# Substitutions in a minibinder against U2 small nuclear ribonucleoprotein A'

The surface covered by this 84-residue helical minibinder consists mainly of strands and loops, running from a patch of proline, leucine and aromatic side chains to a cluster of arginines. It belongs to U2 small nuclear ribonucleoprotein A' from Pezizomycotina. All structures and binding outcomes here are computed, not measured.

Target sequence: MRLTAELITNSLSYINPLKERELDLRGNKIPTLENLAPALHNDALDLTDNALTSLSNFPLFPRITSLYCARNRISHISPSLGKSLPKLSTLVLTENSLSDLSDLAPLRSCAKLVYLTVLENPVAAKEHYRLWIIFLLPSVRHLDFIRVRDAERTASRELFGTLVAPTDTARKILQQTTGRPLPVADGDGGEPPAKRMKVRMTDEERKRVEQMVRDATSLKEIERLERMIAEGRVPG

Starting binder: STQSEENVEMWKRILENDLEDFKSRIEALGYITDRQRDLIEQIEALFERLSHMDIYDEDYKDILDEIEFLVDELERQVNLSEAA

Here is the predicted structure of the unmutated complex.
């Protein structure tokens, strides 16, 4: 469904547990962000279960602090995202199509980002994925439901440096984002790339693993279960 | 439940798991400092307050913020003891 002013006006707006005004745009098959002017008074947008391929086309949105974009097809992030969303502190990108470490580099413009999840994206399986995000986003304290530790910040600085003084390793990845064209929308718009590394679980397996995550009592157990979900494996 | 509700619940669980990890690491050291004991007691009291609150209560988020601050301090104190 096209994102229209009428859709926004007819959508539920309420005060969420974080005391933010949240607009519910879930499950509307929205392919592209547009016509956001009627939504500018909201603090949070819930875009879960849409068909977005790019996190882009935001106007200046001075109030937004939270953006929920789970279960879309996002493979591209605008380099200007942080300038459009100067107060963005929470970003949920669970179950999207970000595949390379360089695809995450635009997030460095979001200087106030505190909470980020990129679980269930191909990029989450890449070597040094977590330290790469810690390098890009010094402000992030919660990454993929795991608090960022001081030891991880030290390890990230050793491997990648800082944004103002990156290592050769970091510079190589950052240079890959230069000159990369925006993804061209394919004709079917909704088909995931066939070469995705994710393995699909059965519904029964997924429900069982989700219950195990709910019952988990340690970060190591949560990390193990989430890694298994990302690989498409079932414990036991 | 909404995505914001799920995020707050997961945030609380992460902090609970962190506290249990630090308590286990203190137990492995075989001693506890006065500072560590005070921090644990404060954190546990705040979690007890949360257990009687609805996620939409006015103070819920502020209590989670305070717990996170105290858990960060507890981590520093445990790291100091482990390095000694």
């Amino acid at each position: 469904m096209r994102l229209t002013a009428e859709l926004i006006t007819n959508s539920l707006s309420y005060i969420n547990p974080l005391k933010e005004r949240e607009l519910d745009l879930r499950g509307n098959k929205i392919p592209t962000l547009e016509n956001l002017a009627p939504a500018l008074h909201n603090d949070a947008l819930d875009l879960t279960d849409n068909a977005l391929t790019s996190l882009s086309n935001f106007p200046l949105f001075p109030r937004i602090t939270s953006l929920y974009c789970a279960r879309n097809r996002i493979s591209h992030i605008s380099p200007s995202l942080g300038k459009s969303l100067p107060k963005l502190s929470t970003l949920v990108l669970t179950e999207n199509s970000l595949s390379d470490l360089s695809d995450l580099a635009p997030l460095r413009s979001c200087a106030k980002l505190v909470y980020l999840t990129v679980l269930e994206n191909p990029v989450a399986a890449k070597e040094h994925y977590r330290l790469w995000i810690i390098f890009l986003l010094p402000s992030v304290r919660h990454l993929d439901f795991i608090r960022v530790r001081d030891a991880e910040r030290t390890a990230s600085r050793e491997l990648f440096g800082t944004l103002v003084a990156p290592t050769d390793t970091a510079r190589k990845i950052l240079q890959q984002t230069t000159g990369r064209p925006l993804p061209v929308a394919d004709g079917d718009g909704g088909e995931p790339p066939a070469k995705r590394m994710k393995v699909r679980m059965t519904d029964e397996e997924r429900k069982r693993v989700e219950q195990m995550v709910r019952d988990a009592t340690s970060l190591k157990e949560i990390e193990r279960l989430e890694r298994m979900i990302a690989e498409g494996r079932v414990p036991g | 439940s909404t995505q914001s509700e799920e995020n707050v619940e997961m945030w609380k669980r992460i902090l609970e798991n962190d506290l249990e990890d630090f308590k286990s690491r203190i137990e492995a050291l075989g001693y506890i400092t006065d500072r560590q004991r005070d921090l644990i007691e404060q954190i546990e009291a705040l979690f007890e307050r949360l257990s009687h609150m609805d996620i939409y209560d006015e103070d819920y988020k502020d209590i989670l913020d305070e717990i996170e601050f105290l858990v960060d301090e507890l981590e520093r104190q445990v790291n100091l003891s482990e390095a000694a």

Initially, the binder's helix 1 lies across target Pro17, Leu18, Tyr68 and Phe145, while acidic residues on helices 1 and 3 pair with target Arg141, Arg147 and Arg149. Each mutant is built from and compared with the template, meaning the best binder so far.

## 1. R25L+V71I

What follows from placing leucine in helix 1 and isoleucine in helix 3?

Prediction: R25L+V71I ranks higher and becomes the template. Leu25 grazes target Arg149, where Arg25 had no lasting contact, and Ile71 brushes target Arg147 as valine did. Removing a positive charge near the arginines may help, but the binder also moves, and neither substitution is tested alone.

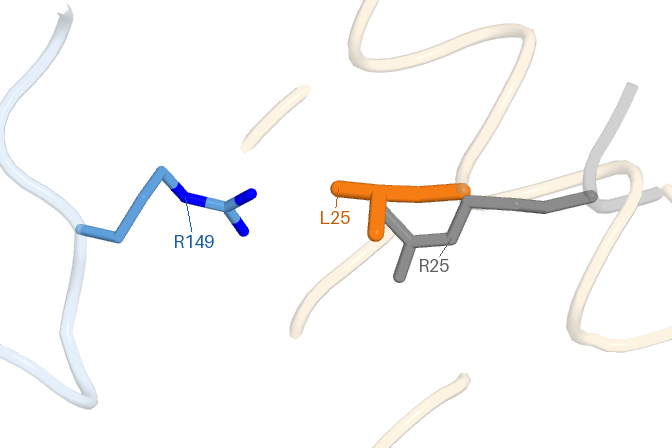
R25L beside target Arg149, with the old side chain gray, the new one orange and target residues blue. Throughout, dashed lines are the polar contacts of just the one model drawn; some don't hold up in repeat predictions, and the text doesn't count them.

## 2. N17P+N79Q

How does the binder fare when two asparagines become proline and glutamine?

Prediction: Modelled binding is reduced. Pro17 loses a faint touch with target Met228, while Gln79 keeps the hydrogen bond to target Asp150. Binder Glu75 also loses its salt bridge to target Arg149. Proline lacks a backbone amide hydrogen and may disturb helix 1.

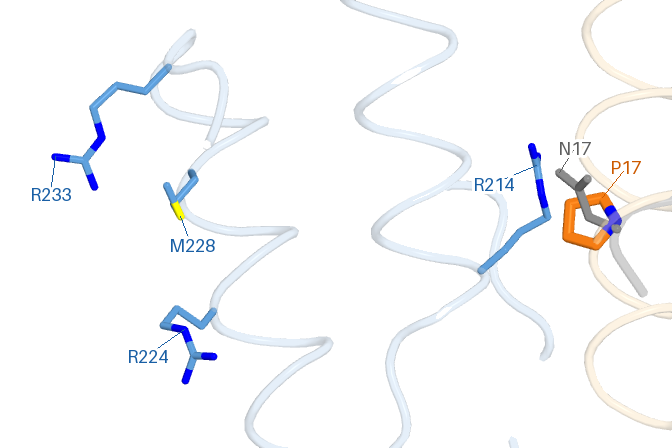
N17P with target Arg214, Arg224, Met228 and Arg233.

## 3. S4R+I14Q

What do arginine and glutamine do on the contact face of helix 1?

Prediction: The mutant ranks far lower. In the template, Ser4 rests against target Tyr14, and Ile14 against target Tyr115, His142 and Phe145. The mutant cannot be placed reliably, so crowding by the long arginine is only a guess.

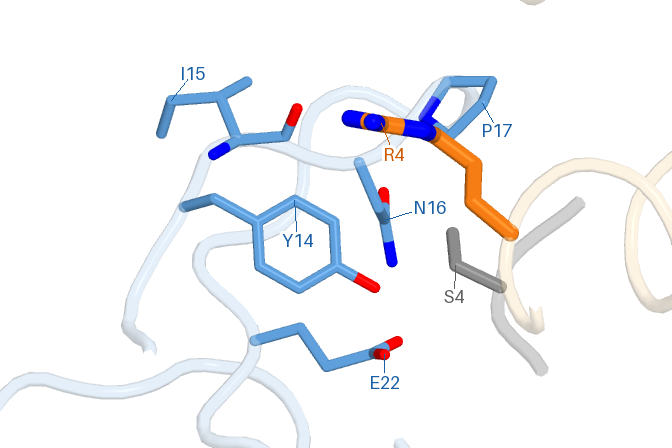
S4R laid onto the template's pose, near target Tyr14, Asn16 and Glu22.

## 4. W11L+E75Q

What happens when a tryptophan shrinks and a glutamate turns neutral?

Prediction: Expected affinity falls. Leu11 still meets target Tyr115, but Gln75 only skims target Arg147 and Asp150, whereas Glu75 formed salt bridges with target Arg147 and Arg149. Lost charge pairing is a plausible cause, though the smaller side chain at 11 may contribute.

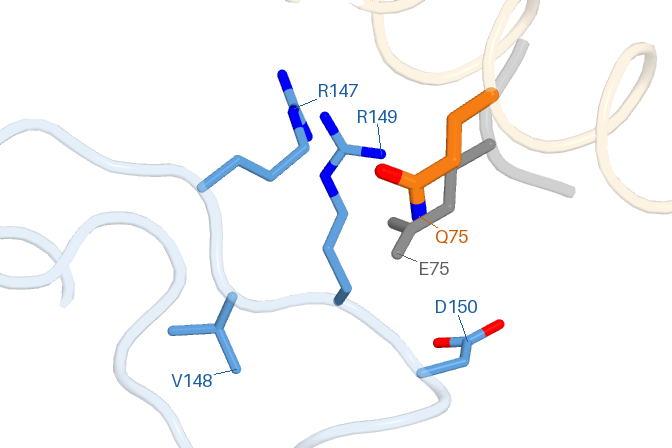
E75Q with target Arg147, Arg149 and Asp150.

## 5. S4Y+R13W

How do two new aromatic rings affect helix 1?

Prediction: S4Y+R13W ranks lower. Position 4 leaves target Tyr14 for Asn16, Pro17 and Leu18, and Trp13 reaches target Phe145 and Val209, where Arg13 had no stable partner. Binder Val8 loses its hold on Pro17 and Leu18, suggesting that tyrosine displaces existing packing.

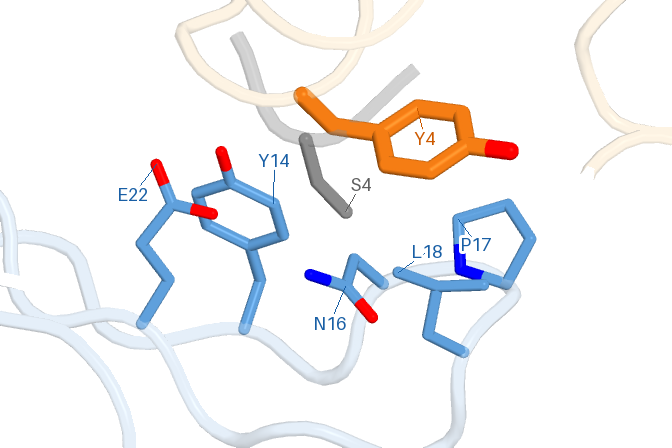
S4Y among target Tyr14, Asn16, Pro17 and Leu18.

## 6. N7L+D72N

What if position 7 becomes hydrophobic and position 72 loses its charge?

Prediction: Computed binding is greatly improved, and both substitutions enter the template. Asn7 lay against target Tyr68; Leu7 nestles against target Leu18 and Tyr115. Asn72 hydrogen-bonds to target Arg147, replacing salt bridges to Arg141 and Arg147. Burying leucine among hydrophobic neighbours seems the likelier benefit, although the pair does not isolate it.

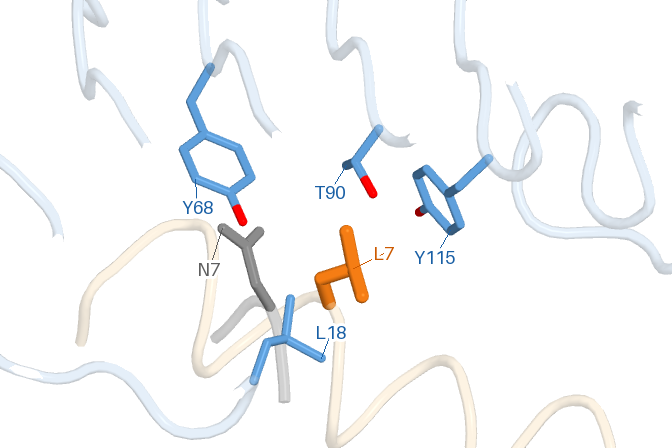
N7L with target Leu18, Tyr68, Thr90 and Tyr115.

## 7. S4T+L7F

What comes of enlarging positions 4 and 7?

Prediction: Modelled affinity falls sharply. Thr4 retains serine's hydrogen bond to target Glu22 and adds others to Asn16 and Tyr68. Phe7 keeps leucine's partners and adds target Thr90. These contacts do not explain the drop, though the binder shifts and its Asp62 loses a salt bridge to target Lys19.

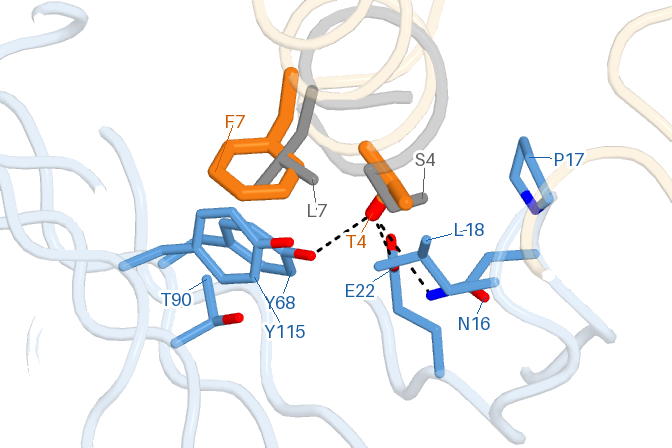
S4T+L7F with target Asn16, Leu18, Glu22, Tyr68, Thr90 and Tyr115.

## 8. D59A+I71Y

How does helix 3 respond to alanine and tyrosine?

Prediction: This pair ranks far below the template. Position 59 has no persistent contact in either form, and Tyr71 leans on target Arg147 as isoleucine did. The ring may force the accompanying shift, in which binder Asp21 loses its salt bridge to target Arg149 while binder Glu75 gains one.

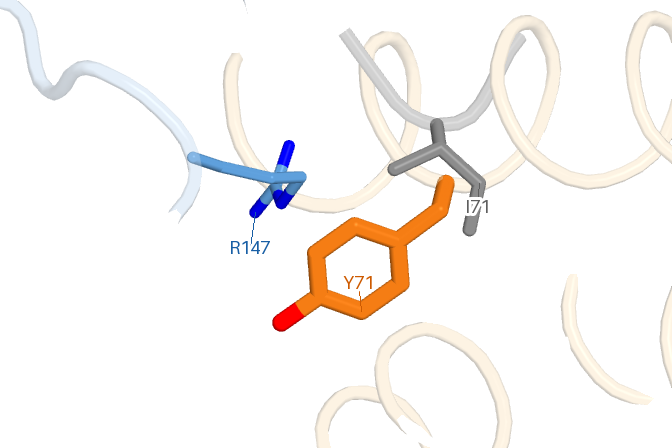
I71Y beside target Arg147.

## 9. E75F+N79Y

What is the effect of aromatic residues late in helix 3?

Prediction: Expected binding is greatly reduced. Phe75 lies against target Arg147 and Arg149 but lacks glutamate's salt bridge to Arg147 and hydrogen bond to the target Asp150 backbone. Tyr79 meets Asp150 more fully than asparagine did. The added packing apparently cannot replace those polar bonds.

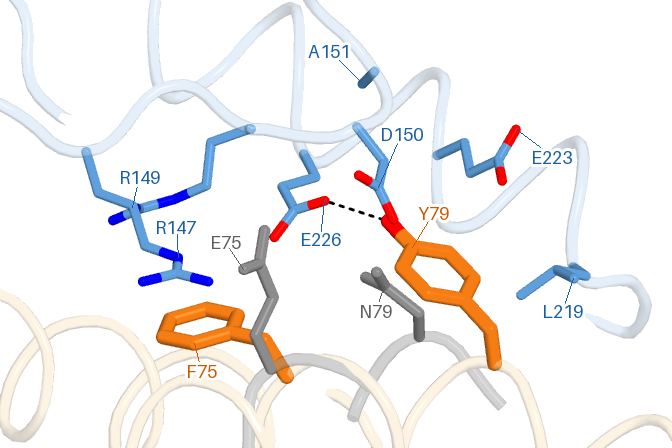
E75F+N79Y near target Arg147, Arg149 and Asp150, with the old binder laid onto the new pose.

## 10. M10K+E58L

Does adding a lysine and removing a loop glutamate matter?

Prediction: Computed binding is essentially unchanged, and the template stays. Lys10 contacts target Phe145 as methionine did, probably through its hydrocarbon stem. Position 58 hydrogen-bonds to target Lys19 through its backbone, which leucine can do equally well.

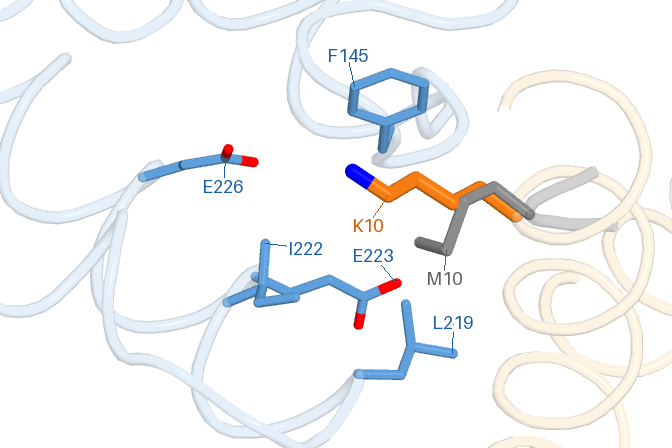
M10K with target Phe145, Leu219 and Ile222.

## 11. S1M+I14S

What results from methionine at the amino terminus and serine at 14?

Prediction: Modelled affinity rises, making this mutant the template. Met1 gives up serine's glancing contact with target Arg26. Position 14 trades packing against target Phe145 for a hydrogen bond to the target Arg147 backbone. A small hydroxyl may suit this loop, though its share of the gain is not isolated.

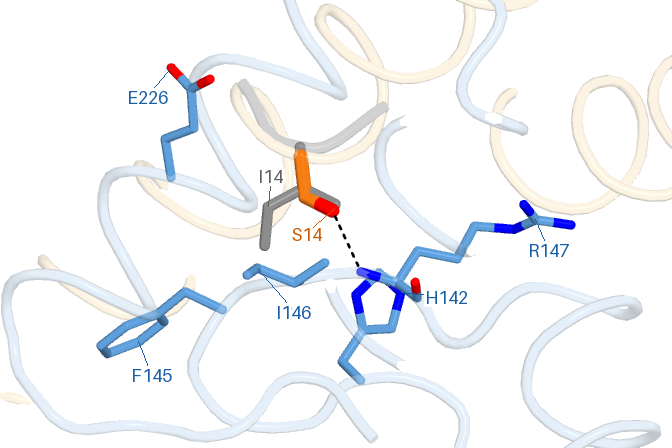
I14S with target His142, Phe145, Ile146 and Arg147.

## 12. K61Y+E68F

What happens when two charged residues of helix 3 become aromatic?

Prediction: K61Y+E68F ranks lower. Tyr61 keeps lysine's contact with target Leu18. Phe68 sits against target Arg141, His142 and Arg147, without glutamate's salt bridge to Arg141 or hydrogen bond to His142. Those bonds probably matter, even though binder Asp65 now pairs with Arg141.

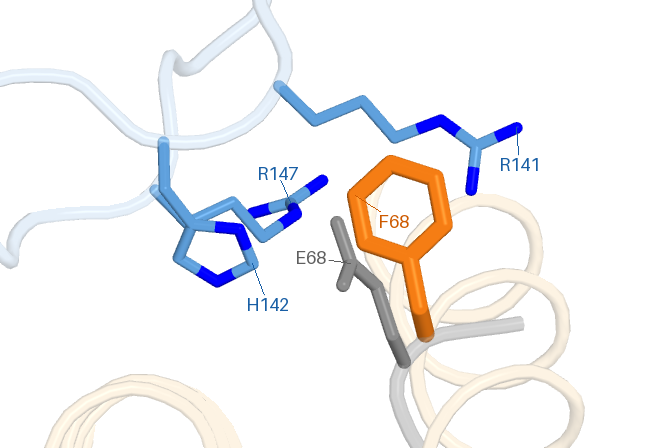
E68F with target Arg141, His142 and Arg147.

## 13. F22V+Y56K

And if two aromatic residues become valine and lysine?

Prediction: Expected affinity falls steeply. Phe22 lay against target Arg149 and Tyr56 against target Asn16 and Pro17; neither replacement keeps a regular contact. Binder Asp21 also loses its salt bridge to Arg149. The rings may steady opposite ends of the interface.

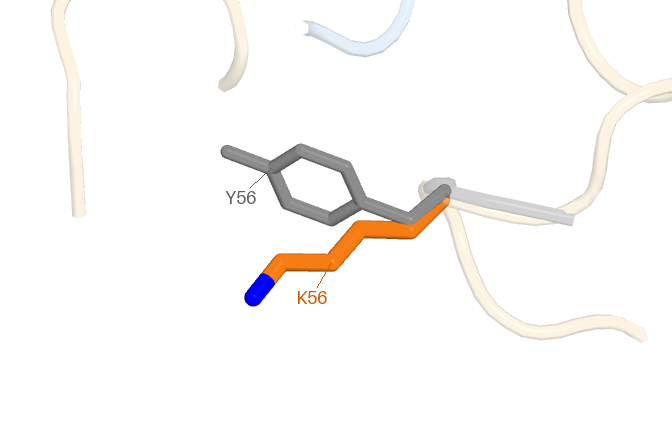
Y56K with the old binder laid onto the new pose and no target residue close enough to draw.

## 14. L7D+E68I

How does the design fare with an acid at 7 and a hydrocarbon at 68?

Prediction: It ranks much lower. Position 7 leaves target Leu18 and Tyr115 for Phe145. Ile68 still touches target His142 but loses the hydrogen bond to it and the salt bridge to target Arg141. Each substitution appears to mismatch the chemistry of its site.

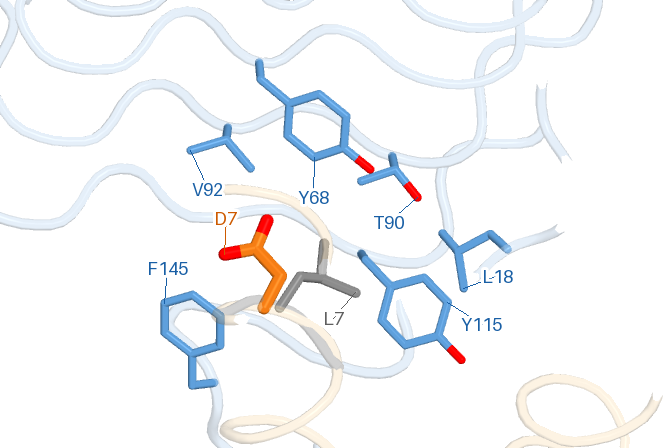
L7D with target Leu18, Tyr115 and Phe145.

## 15. E5D+E6R

What follows from shortening one glutamate and reversing its neighbour's charge?

Prediction: The ranking is about level, so the template is kept. Asp5 touches target Pro17 more lightly than Glu5 did, and position 6 only grazes target Phe145 with either charge. Both positions seem peripheral.

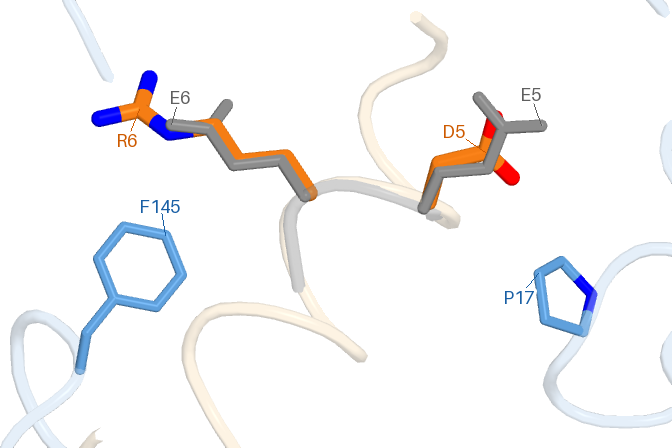
E5D+E6R with target Pro17 and Phe145.

## 16. E6I+N72D

What if aspartate returns at 72, alongside isoleucine at 6?

Prediction: Modelled binding is roughly unchanged, and neither substitution is retained. Position 6 exchanges its faint contact with target Phe145 for packing against Thr217. Asp72 restores salt bridges to target Arg141 and Arg147 in place of asparagine's hydrogen bond. This suggests that Leu7 drove the gain in mutant 6, unless Ile6 masks a cost here.

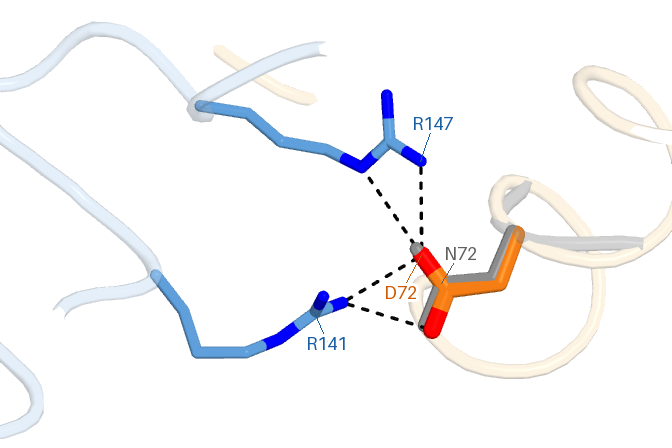
N72D near target Arg141 and Arg147, with the old binder laid onto the new pose.

## 17. V8F+E75L

What do phenylalanine at 8 and leucine at 75 bring?

Prediction: Computed binding is strongly reduced. Phe8 adds target Pro17 to valine's contact with Leu18, but binder Leu7 loses target Leu18 and Tyr115, perhaps through crowding. Leu75 merely brushes target Arg147 and Arg149, forfeiting glutamate's salt bridge and hydrogen bond. Either substitution could be responsible.

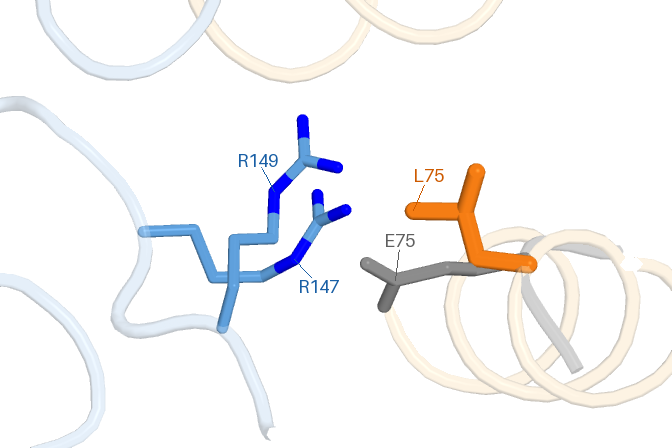
E75L near target Arg147 and Arg149, with the old binder laid onto the new pose.

## What this target wants from a binder

The best design is mutant 11, carrying S1M+N7L+I14S+R25L+V71I+D72N. It ranks far above the start, and its interface is predicted with confidence.

Final binder: MTQSEELVEMWKRSLENDLEDFKSLIEALGYITDRQRDLIEQIEALFERLSHMDIYDEDYKDILDEIEFLINELERQVNLSEAA

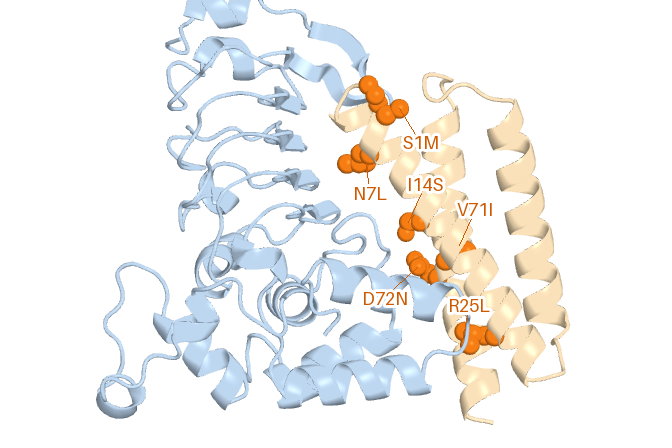
The final complex, with the target pale blue, the binder pale orange and side chains that differ from the start as orange spheres.

On the hydrophobic patch, the predictions favor moderately sized aliphatic side chains: Leu7 against target Leu18 and Tyr115, with Val8 alongside. They also favor a small Ser4 bonded to target Glu22, and aromatic support from Trp11 on target Tyr115 and His142 and from Tyr56 on target Asn16 and Pro17.

At the arginine cluster, they favor acids: Glu68 for target Arg141 and His142, and Glu75 for target Arg147. Binder Asp18 and Asp21 add salt bridges, Phe22 rests on target Arg149, and Ser14 reaches the Arg147 backbone. Binder positions 5, 6, 10, 58 and 72 appear to tolerate the alternatives tried.

The predictions disfavor extra bulk at binder positions 4, 7, 8 and 71, an acid at 7, proline within helix 1, and loss of the acids at 68 and 75 or the rings at 11, 22 and 56. Because every mutant carries two substitutions, each single-position preference remains an inference.